The target is a bacterial DUF433 domain-containing protein.

Target sequence: MTQSQLEQQLLSLTPVEKAQAIQILTQTLQNETSGITKTPGVCGGAACIANTRIPVWVLVGYRRLKISDAELLKCYPTLTAIDLVNAWAYAAAYGEEIEQAIRDNEQG

Starting minibinder: MTDEELEALYEKLIEEVKNASVEELEELRKKYRAELRELAKTYDVKPSKKLLVMARNLSLYAQYRKEGMPVEEAMEALNAHSKIHMKVQ

Structure prediction before any mutation:
């Protein structure tokens, strides 16, 4: 999509649609700066490493099984150490969410 | 269970989910999760952890397929999770 095409689409939105677009874009930018995103239709909307289908709750589960960061990076070659730092920071900030995701998987 | 027996079981279950339709996968996920968790109770910590990770990996595969991922792509994603399965202590 060209910059001109994008502008035309945005200007054609109704006021309600513009407000919704701003909310979506703000949330997306917040996720991109945190390195963690929630996307409808991706792992049921679970928090994932940005631009991946690797859920934070999965990574936390491996950490609890004593899999090291180095081993995780070997198994997920597309991940960086910064991605793991972001995942651990997310889990520390949203521990109840991650715990619930782990429980949901276990109870199934 | 030896590592060889665990790997053979896992390969068998992977093949069964690969061959299943999206509609069949929810029932297979529930079935394998229950069976693997019951089996895990009969073994020491290491084989038990590996069986539980197998159940989780198969559930992730089912989730990917439910969300529209093609079989080949979902199998590649499962392969990444399976590499970690071999590292569980």
């Amino acid at each position: 999509m060209t910059q001109s095409q994008l502008e035309q689409q945005l200007l054609s939105l109704t006021p309600v649609e513009k407000a919704q677009a701003i909310q979506i874009l703000t949330q997306t930018l917040q996720n991109e700066t945190s390195g963690i995103t929630k996307t409808p239709g991706v792992c049921g909307g679970a928090a994932c490493i940005a631009n991946t289908r690797i859920p934070v709750w999965v990574l936390v589960g491996y950490r609890r099984l004593k899999i090291s960061d180095a081993e995780l990076l070997k198994c997920y070659p597309t991940l960086t150490a910064i991605d793991l730092v972001n995942a651990w920071a997310y889990a520390a900030a949203y521990g109840e969410e991650i715990e619930q995701a782990i429980r949901d998987n276990e109870q199934g | 269970m030896t590592d060889e027996e665990l790997e053979a079981l896992y390969e068998k279950l992977i093949e069964e989910v690969k061959n299943a339709s999206v509609e069949e996968l929810e029932e297979l996920r529930k079935k394998y999760r229950a069976e693997l968790r019951e089996l895990a109770k009969t073994y020491d910590v290491k084989p038990s952890k590996k069986l539980l990770v197998m159940a989780r990996n198969l559930s992730l595969y089912a989730q990917y397929r439910k969300e529209g991922m093609p079989v080949e792509e979902a199998m590649e994603a499962l392969n990444a999770h399976s590499k970690i399965h071999m590292k569980v202590q």

Every structure and binding outcome here is a computational prediction, and none comes from an experiment.

## Variant 1: Arg56Lys

Arg56, on the binder's third helix, rests against target Trp57 and Tyr62 and hydrogen-bonds to the tyrosine. Swapped into the starting design, Arg56Lys is predicted to impair binding.

The variant has no reliable bound structure. Lysine keeps the charge, so the missing feature may be arginine's broad, flat tip, which suits aromatic neighbors. Arg56 stays.

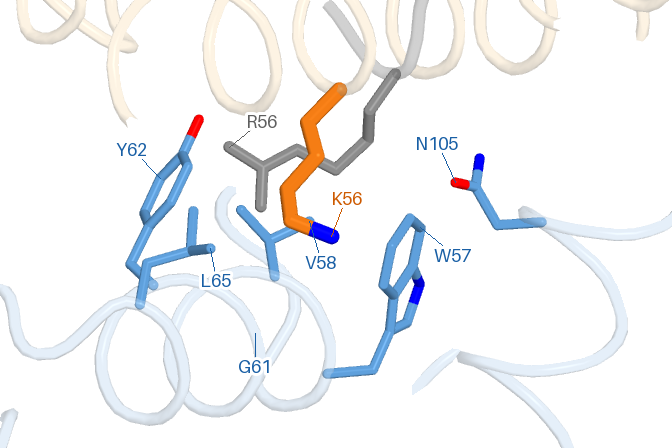
Arg56Lys near target Trp57 and Tyr62, with the old side chain gray, the new one orange and target residues blue. Here and below, any dashes link polar atoms that lie close in one sampled model; some don't hold up in repeat predictions, and the text doesn't count them.

## Variant 2: Arg56Trp

Arg56Trp replaces the same arginine beside target Trp57 and Tyr62. Against the starting design, this variant is predicted to bind far tighter.

Tryptophan touches both aromatics, adds target Val58, Gly61 and Leu65, and hydrogen-bonds to Glu106. Its large ring probably covers this mostly nonpolar patch more fully. This becomes the current lead.

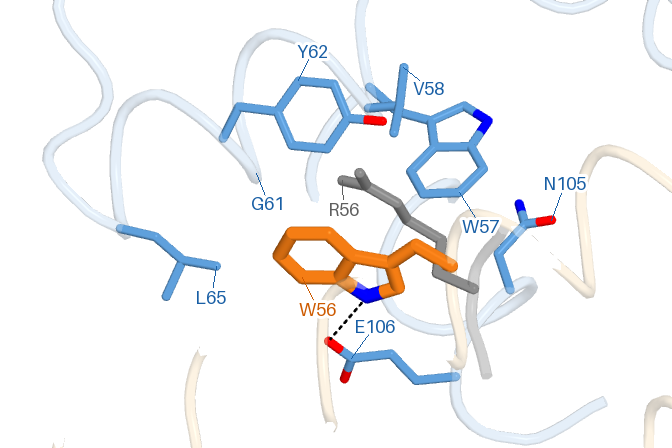
Arg56Trp among target Trp57, Val58, Gly61, Tyr62, Leu65 and Glu106.

## Variant 3: Ile84Val

Ile84Val trims a methyl group from a fourth-helix residue nestled among target Tyr62, Ile67, Leu72, Cys75 and Tyr76. The computed result is tighter binding.

Valine keeps the same partners, so the contacts don't explain the gain, though a smaller side chain may fit more easily. Val84 joins Trp56 in the current lead.

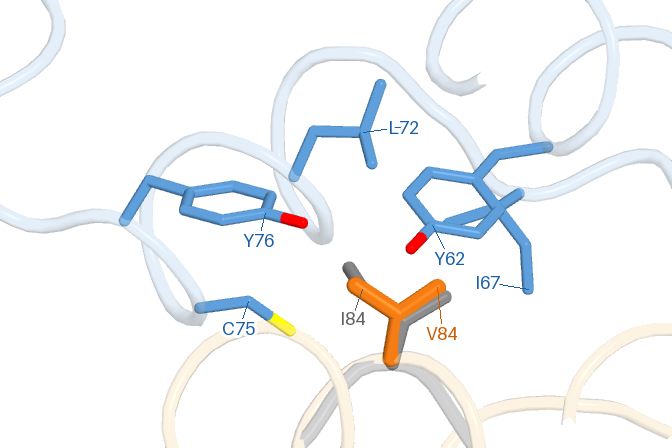
Ile84Val among target Tyr62, Ile67, Leu72, Cys75 and Tyr76.

## Variant 4: Val53Leu/Ala77Tyr

Binder Val53, on the third helix, only grazes target Tyr62 and Leu65, while Ala77, on the fourth, makes no lasting contact. With Val53Leu/Ala77Tyr, the binder is expected to bind far less tightly.

Leu53 settles against target Tyr62 and Leu65, and Tyr77 reaches target Arg53 and Ile54, but binder Trp56 loses touch with Tyr62. Leucine and tryptophan may compete for space, although neither mutation is tested alone. The pair is dropped.

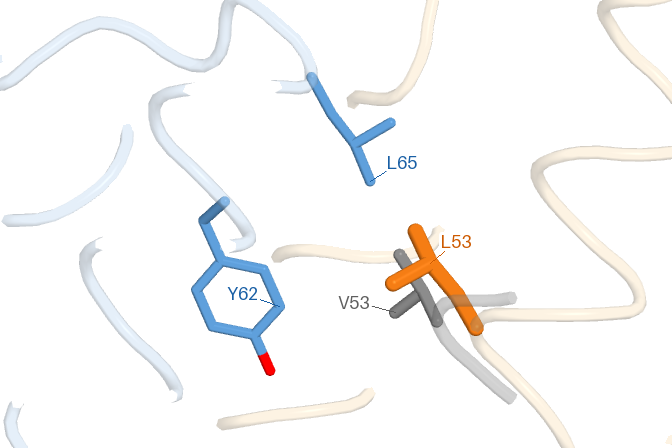
Val53Leu beside target Tyr62 and Leu65.

## Variant 5: Trp56Arg/Glu67Ser

Binder Trp56 covers the patch around target Trp57. Glu67, also on the third helix, hydrogen-bonds to the backbone of target Cys43 and Gly44 and forms a salt bridge with target Arg53. Under Trp56Arg/Glu67Ser, predicted binding is far worse.

No dependable complex emerges. Arginine has already trailed tryptophan, and serine is probably too short to replace glutamate, so both may contribute. The current lead stands.

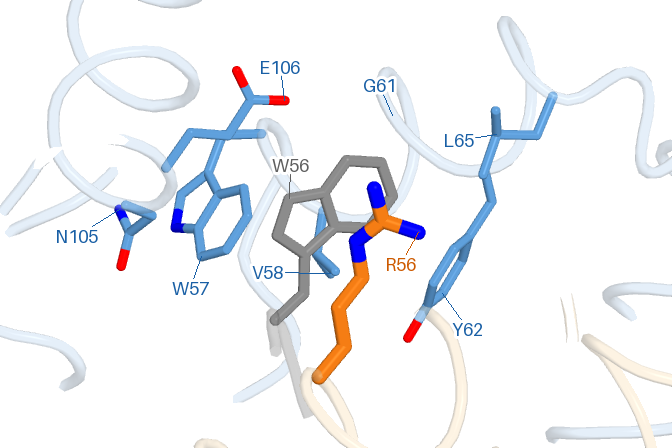
Trp56Arg, overlaid on the earlier design's pose, near target Trp57, Val58 and Tyr62.

## Variant 6: Val53Trp/Trp56His

This pair enlarges binder Val53, which skims target Tyr62 and Leu65, and shrinks Trp56, which lies against both. Introduced into the current lead, Val53Trp/Trp56His sharply impairs modelled binding.

The binder's placement is uncertain. Histidine may cover too little surface, or the new tryptophan may be too bulky. Neither is kept.

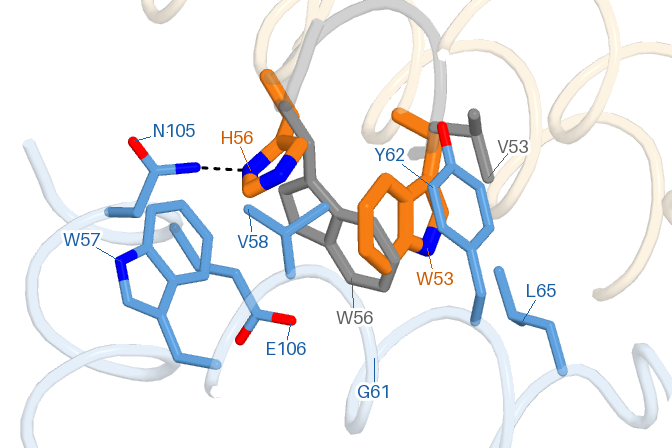
Val53Trp/Trp56His near target Trp57, Tyr62 and Leu65.

## Variant 7: Arg33Glu

Arg33, on the binder's second helix, lies along the target's last residues and hydrogen-bonds to the backbone of Asp104 and Asn105. Compared with the current lead, Arg33Glu is predicted to bind far more weakly.

There is no trustworthy structure to inspect, but glutamate cannot donate those hydrogen bonds, and this acidic stretch probably repels it. Arg33 stays.

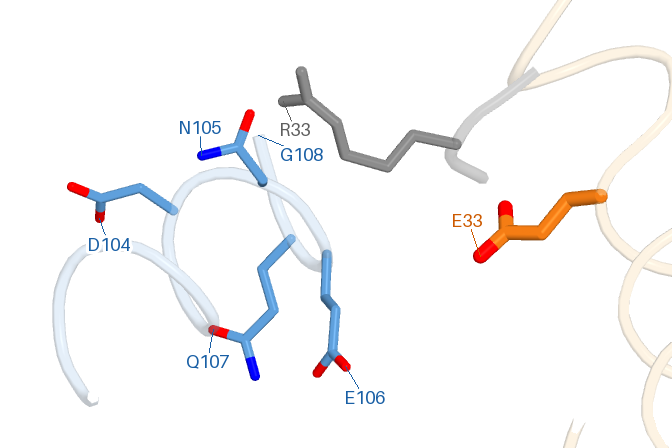
Arg33Glu, overlaid on the earlier design's pose, beside target Asp104 through Gly108.

## Variant 8: Trp56Arg/Ala77Tyr

Trp56Arg/Ala77Tyr removes the ring spanning target Trp57, Tyr62 and their neighbors, and enlarges an alanine with no steady partner. The computation gives tighter binding.

Arg56 touches only target Trp57. Tyr77 leans on target Arg53 and Ile54 and hydrogen-bonds to the Arg53 backbone. Since arginine trailed tryptophan earlier, the tyrosine plausibly drives the gain, though the mutations may depend on each other. Both enter the current lead, alongside Val84.

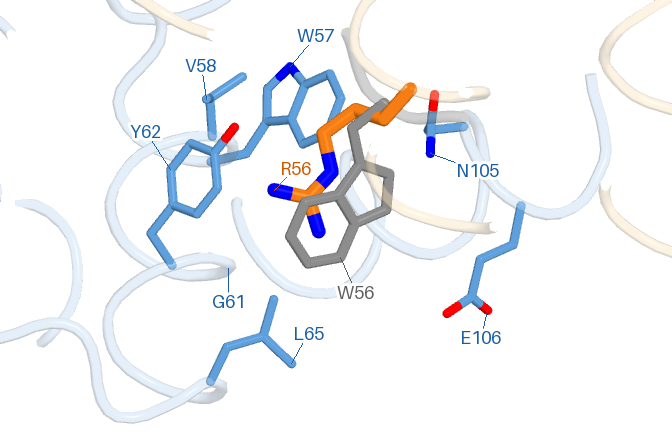
Trp56Arg near target Trp57, Val58, Tyr62 and Leu65.

## Variant 9: Gln63Ala

Gln63, on the binder's third helix, sits against target Cys43. With Gln63Ala, the binder is expected to hold less tightly.

Alanine loses that contact, and binder Glu67 slips away from target Gly41. Glutamine's length probably helps seat this target loop, and a new contact between binder Val88 and target Leu65 does not compensate. Gln63 stays.

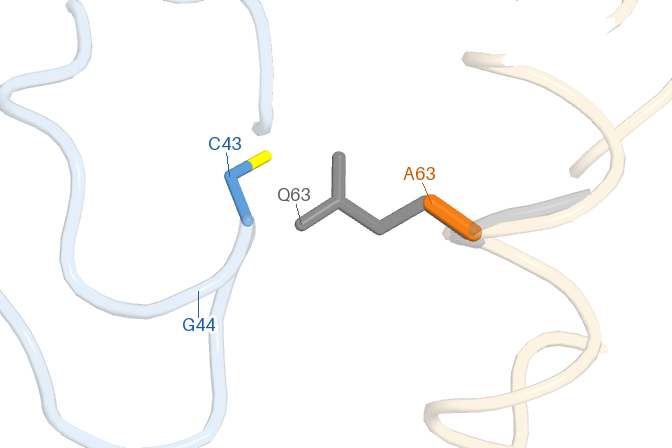
Gln63Ala beside target Cys43 and Gly44.

## Variant 10: Tyr77Asp

Tyr77Asp replaces the binder ring that meets target Arg53 and Ile54. Under this mutation, predicted binding is far worse.

Aspartate makes no stable contact, despite the target arginine nearby. It seems too short to supply either the packing or the backbone hydrogen bond, so a complementary charge is not enough. Tyr77 stays.

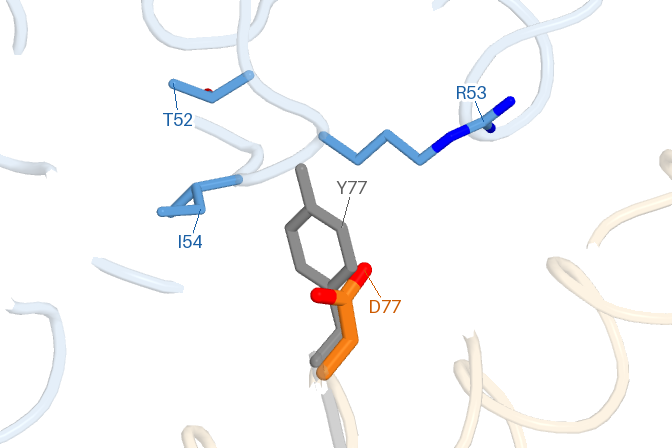
Tyr77Asp beside target Thr52, Arg53 and Ile54.

## Variant 11: Glu67His

Binder Glu67 lies along target Gly41, Val42 and Cys43, hydrogen-bonding to the backbone of Cys43 and Gly44. Placed in the current lead, Glu67His greatly weakens computed binding.

Histidine engages only Gly41, through packing and a backbone hydrogen bond. A carboxylate can accept bonds from adjacent backbone NH groups at once, which the ring probably cannot match. Glu67 stays.

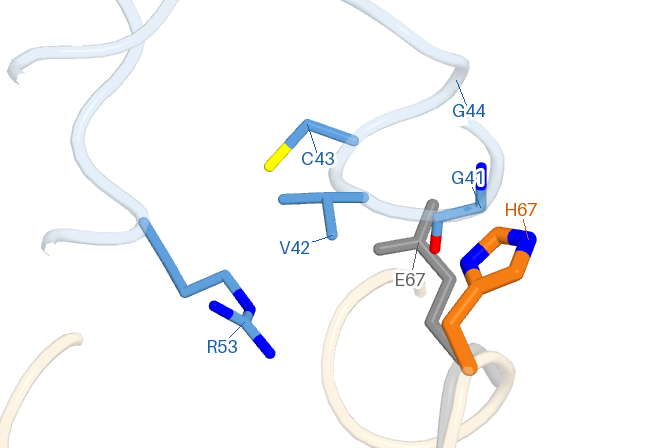
Glu67His beside target Gly41 through Gly44 and Arg53.

## Variant 12: Glu67Ser/Tyr77Ile

Glu67Ser/Tyr77Ile alters the binder's contacts with both the target's Cys43 loop and its Arg53 and Ile54. Relative to the current lead, the variant is predicted to bind much more weakly.

No convincing bound arrangement appears. Serine lacks glutamate's reach and isoleucine lacks tyrosine's hydroxyl, so bonds to the target backbone may fail at both sites. Neither mutation carries forward.

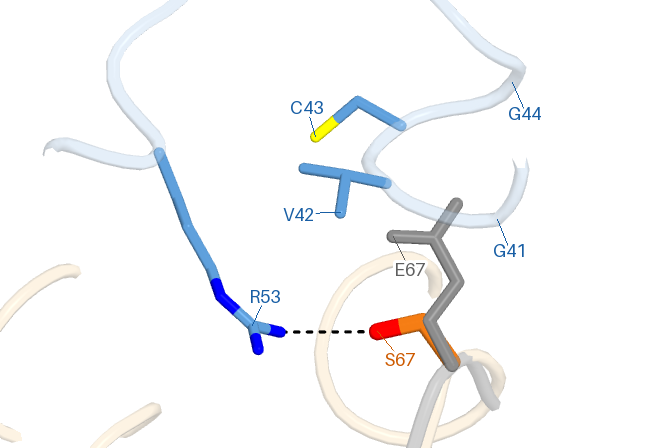
Glu67Ser near target Cys43, Gly44 and Arg53.

## Variant 13: Leu60Arg

Leu60Arg puts a charge midway along the binder's third helix, where leucine presses against target Val58. The computed outcome is far weaker binding.

Arginine merely brushes target Trp57 and Val58. This nonpolar spot likely offers little to repay stripping water from a charged group. Leu60 stays.

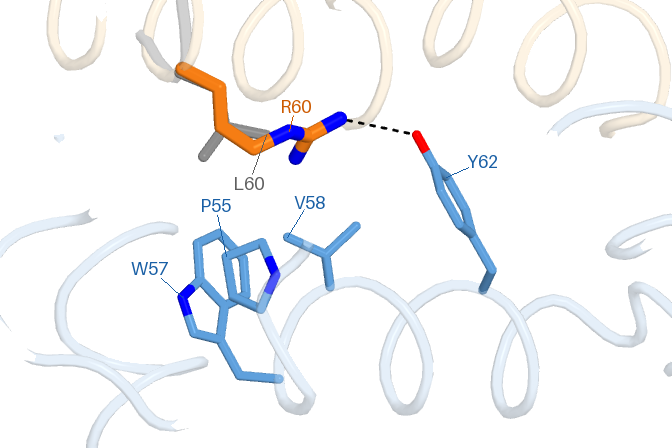
Leu60Arg near target Pro55, Trp57, Val58 and Tyr62.

## Variant 14: Arg33Thr/Tyr77Gly

In the current lead, Arg33 hydrogen-bonds to the backbone of target Asn105 and Glu106, and Tyr77 to that of target Arg53. With Arg33Thr/Tyr77Gly, the binder is expected to bind far less tightly.

The complex cannot be modelled reliably. Both replacements probably fall short of their partners, and glycine may also loosen the helix, but their shares cannot be separated. Both are discarded.

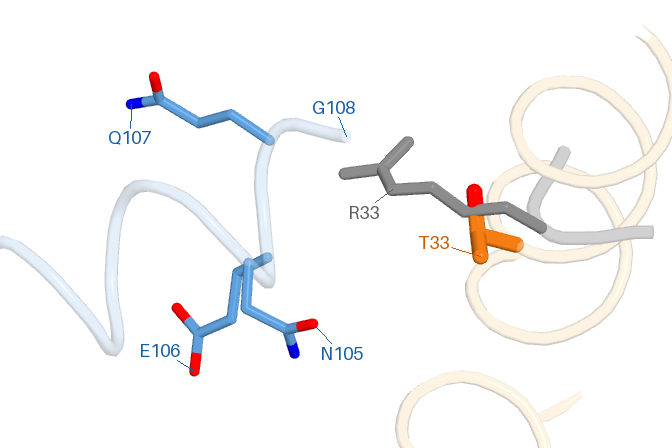
Arg33Thr beside target Asn105 through Gly108.

## Variant 15: Tyr64Leu/Val84Ala

Tyr64, on the binder's third helix, touches target Cys43 and Arg53 and hydrogen-bonds to the latter's backbone. Binder Val84 fills the hollow around target Leu72. Under Tyr64Leu/Val84Ala, modelled binding is much worse.

The binding geometry is unresolved. Leucine has no hydroxyl to offer, and alanine may leave a gap; either could be responsible. The current lead is unchanged.

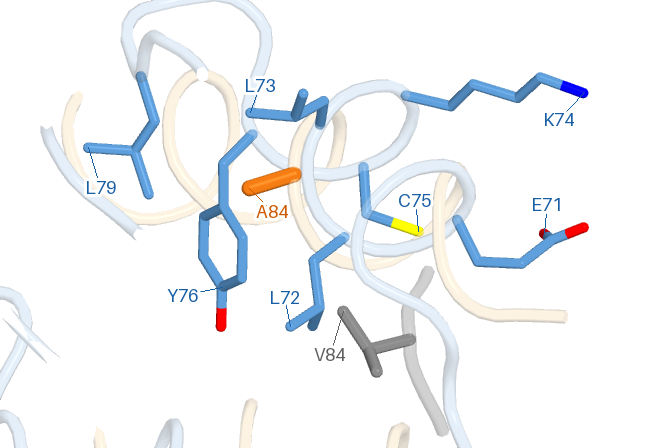
Val84Ala, overlaid on the earlier design's pose, near target Leu72, Cys75 and Tyr76.

## Variant 16: Val53Leu/His85Met

Binder Val53 now rests on target Tyr62, which His85, on the fourth helix, scarcely reaches. Swapped into the current lead, Val53Leu/His85Met boosts predicted binding.

Leu53 contacts target Tyr62 and Leu65, Met85 meets Tyr62, and binder Val88 settles onto both and target Ile67. The added nonpolar packing apparently outweighs a lost hydrogen bond from binder Asn57 to Tyr62, though neither mutation can claim sole credit. Leu53 also appeared in variant 4, and may have more room beside Arg56 than beside tryptophan. Both mutations are kept.

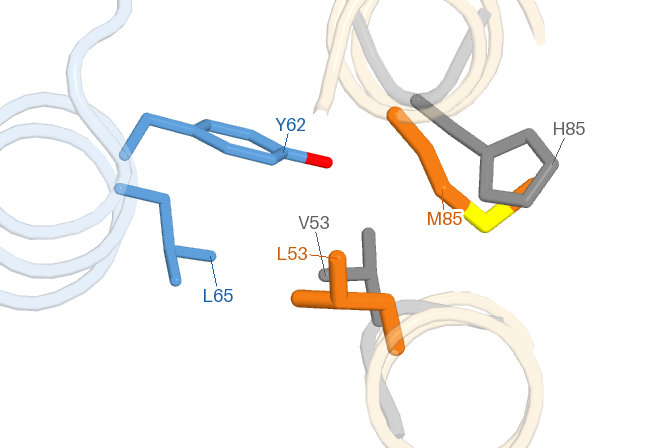
Val53Leu/His85Met beside target Tyr62 and Leu65.

## What the target wants

The best design is variant 16, which carries Val53Leu/Ala77Tyr/Ile84Val/His85Met relative to the start. It is predicted to bind far better than the start, with a confidently modelled interface.

Final sequence: MTDEELEALYEKLIEEVKNASVEELEELRKKYRAELRELAKTYDVKPSKKLLLMARNLSLYAQYRKEGMPVEEAMEYLNAHSKVMMKVQ

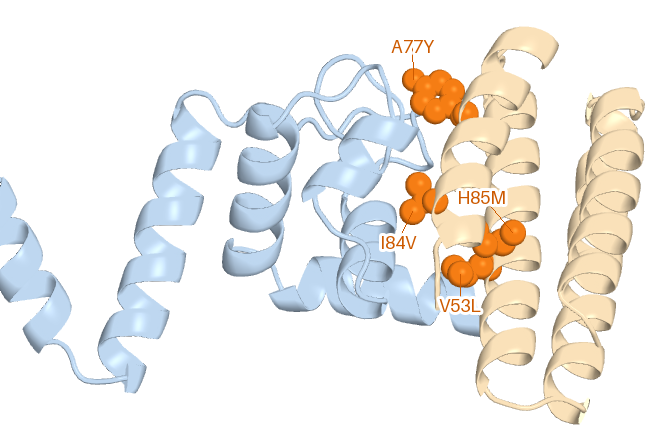
The final complex, with the target pale blue, the binder pale orange and side chains that differ from the start as orange spheres.

The predictions favor a binder that reaches the target's exposed backbone with long side chains. Binder Arg33 donates hydrogen bonds to the target's C-terminal end, Glu67 holds the Cys43 loop with Gln63 alongside, and Tyr64 and Tyr77 both bond to target Arg53, although Tyr64 is never tested alone.

Against the target's helices, they favor closely fitted nonpolar residues: binder Leu60 on target Val58, valine over isoleucine at binder position 84, and the Leu53 and Met85 pair around target Tyr62. Binder position 56 seems to want a broad, flat group. Tryptophan wins as a single mutation, while the best design combines arginine with Tyr77.

On the binder, the predictions argue against an acid at 33 or 77, lysine at 56, arginine at 60, alanine at 63 and histidine at 67. They also suggest caution about bulk at 53 and 56 together, since both face the same patch of the target.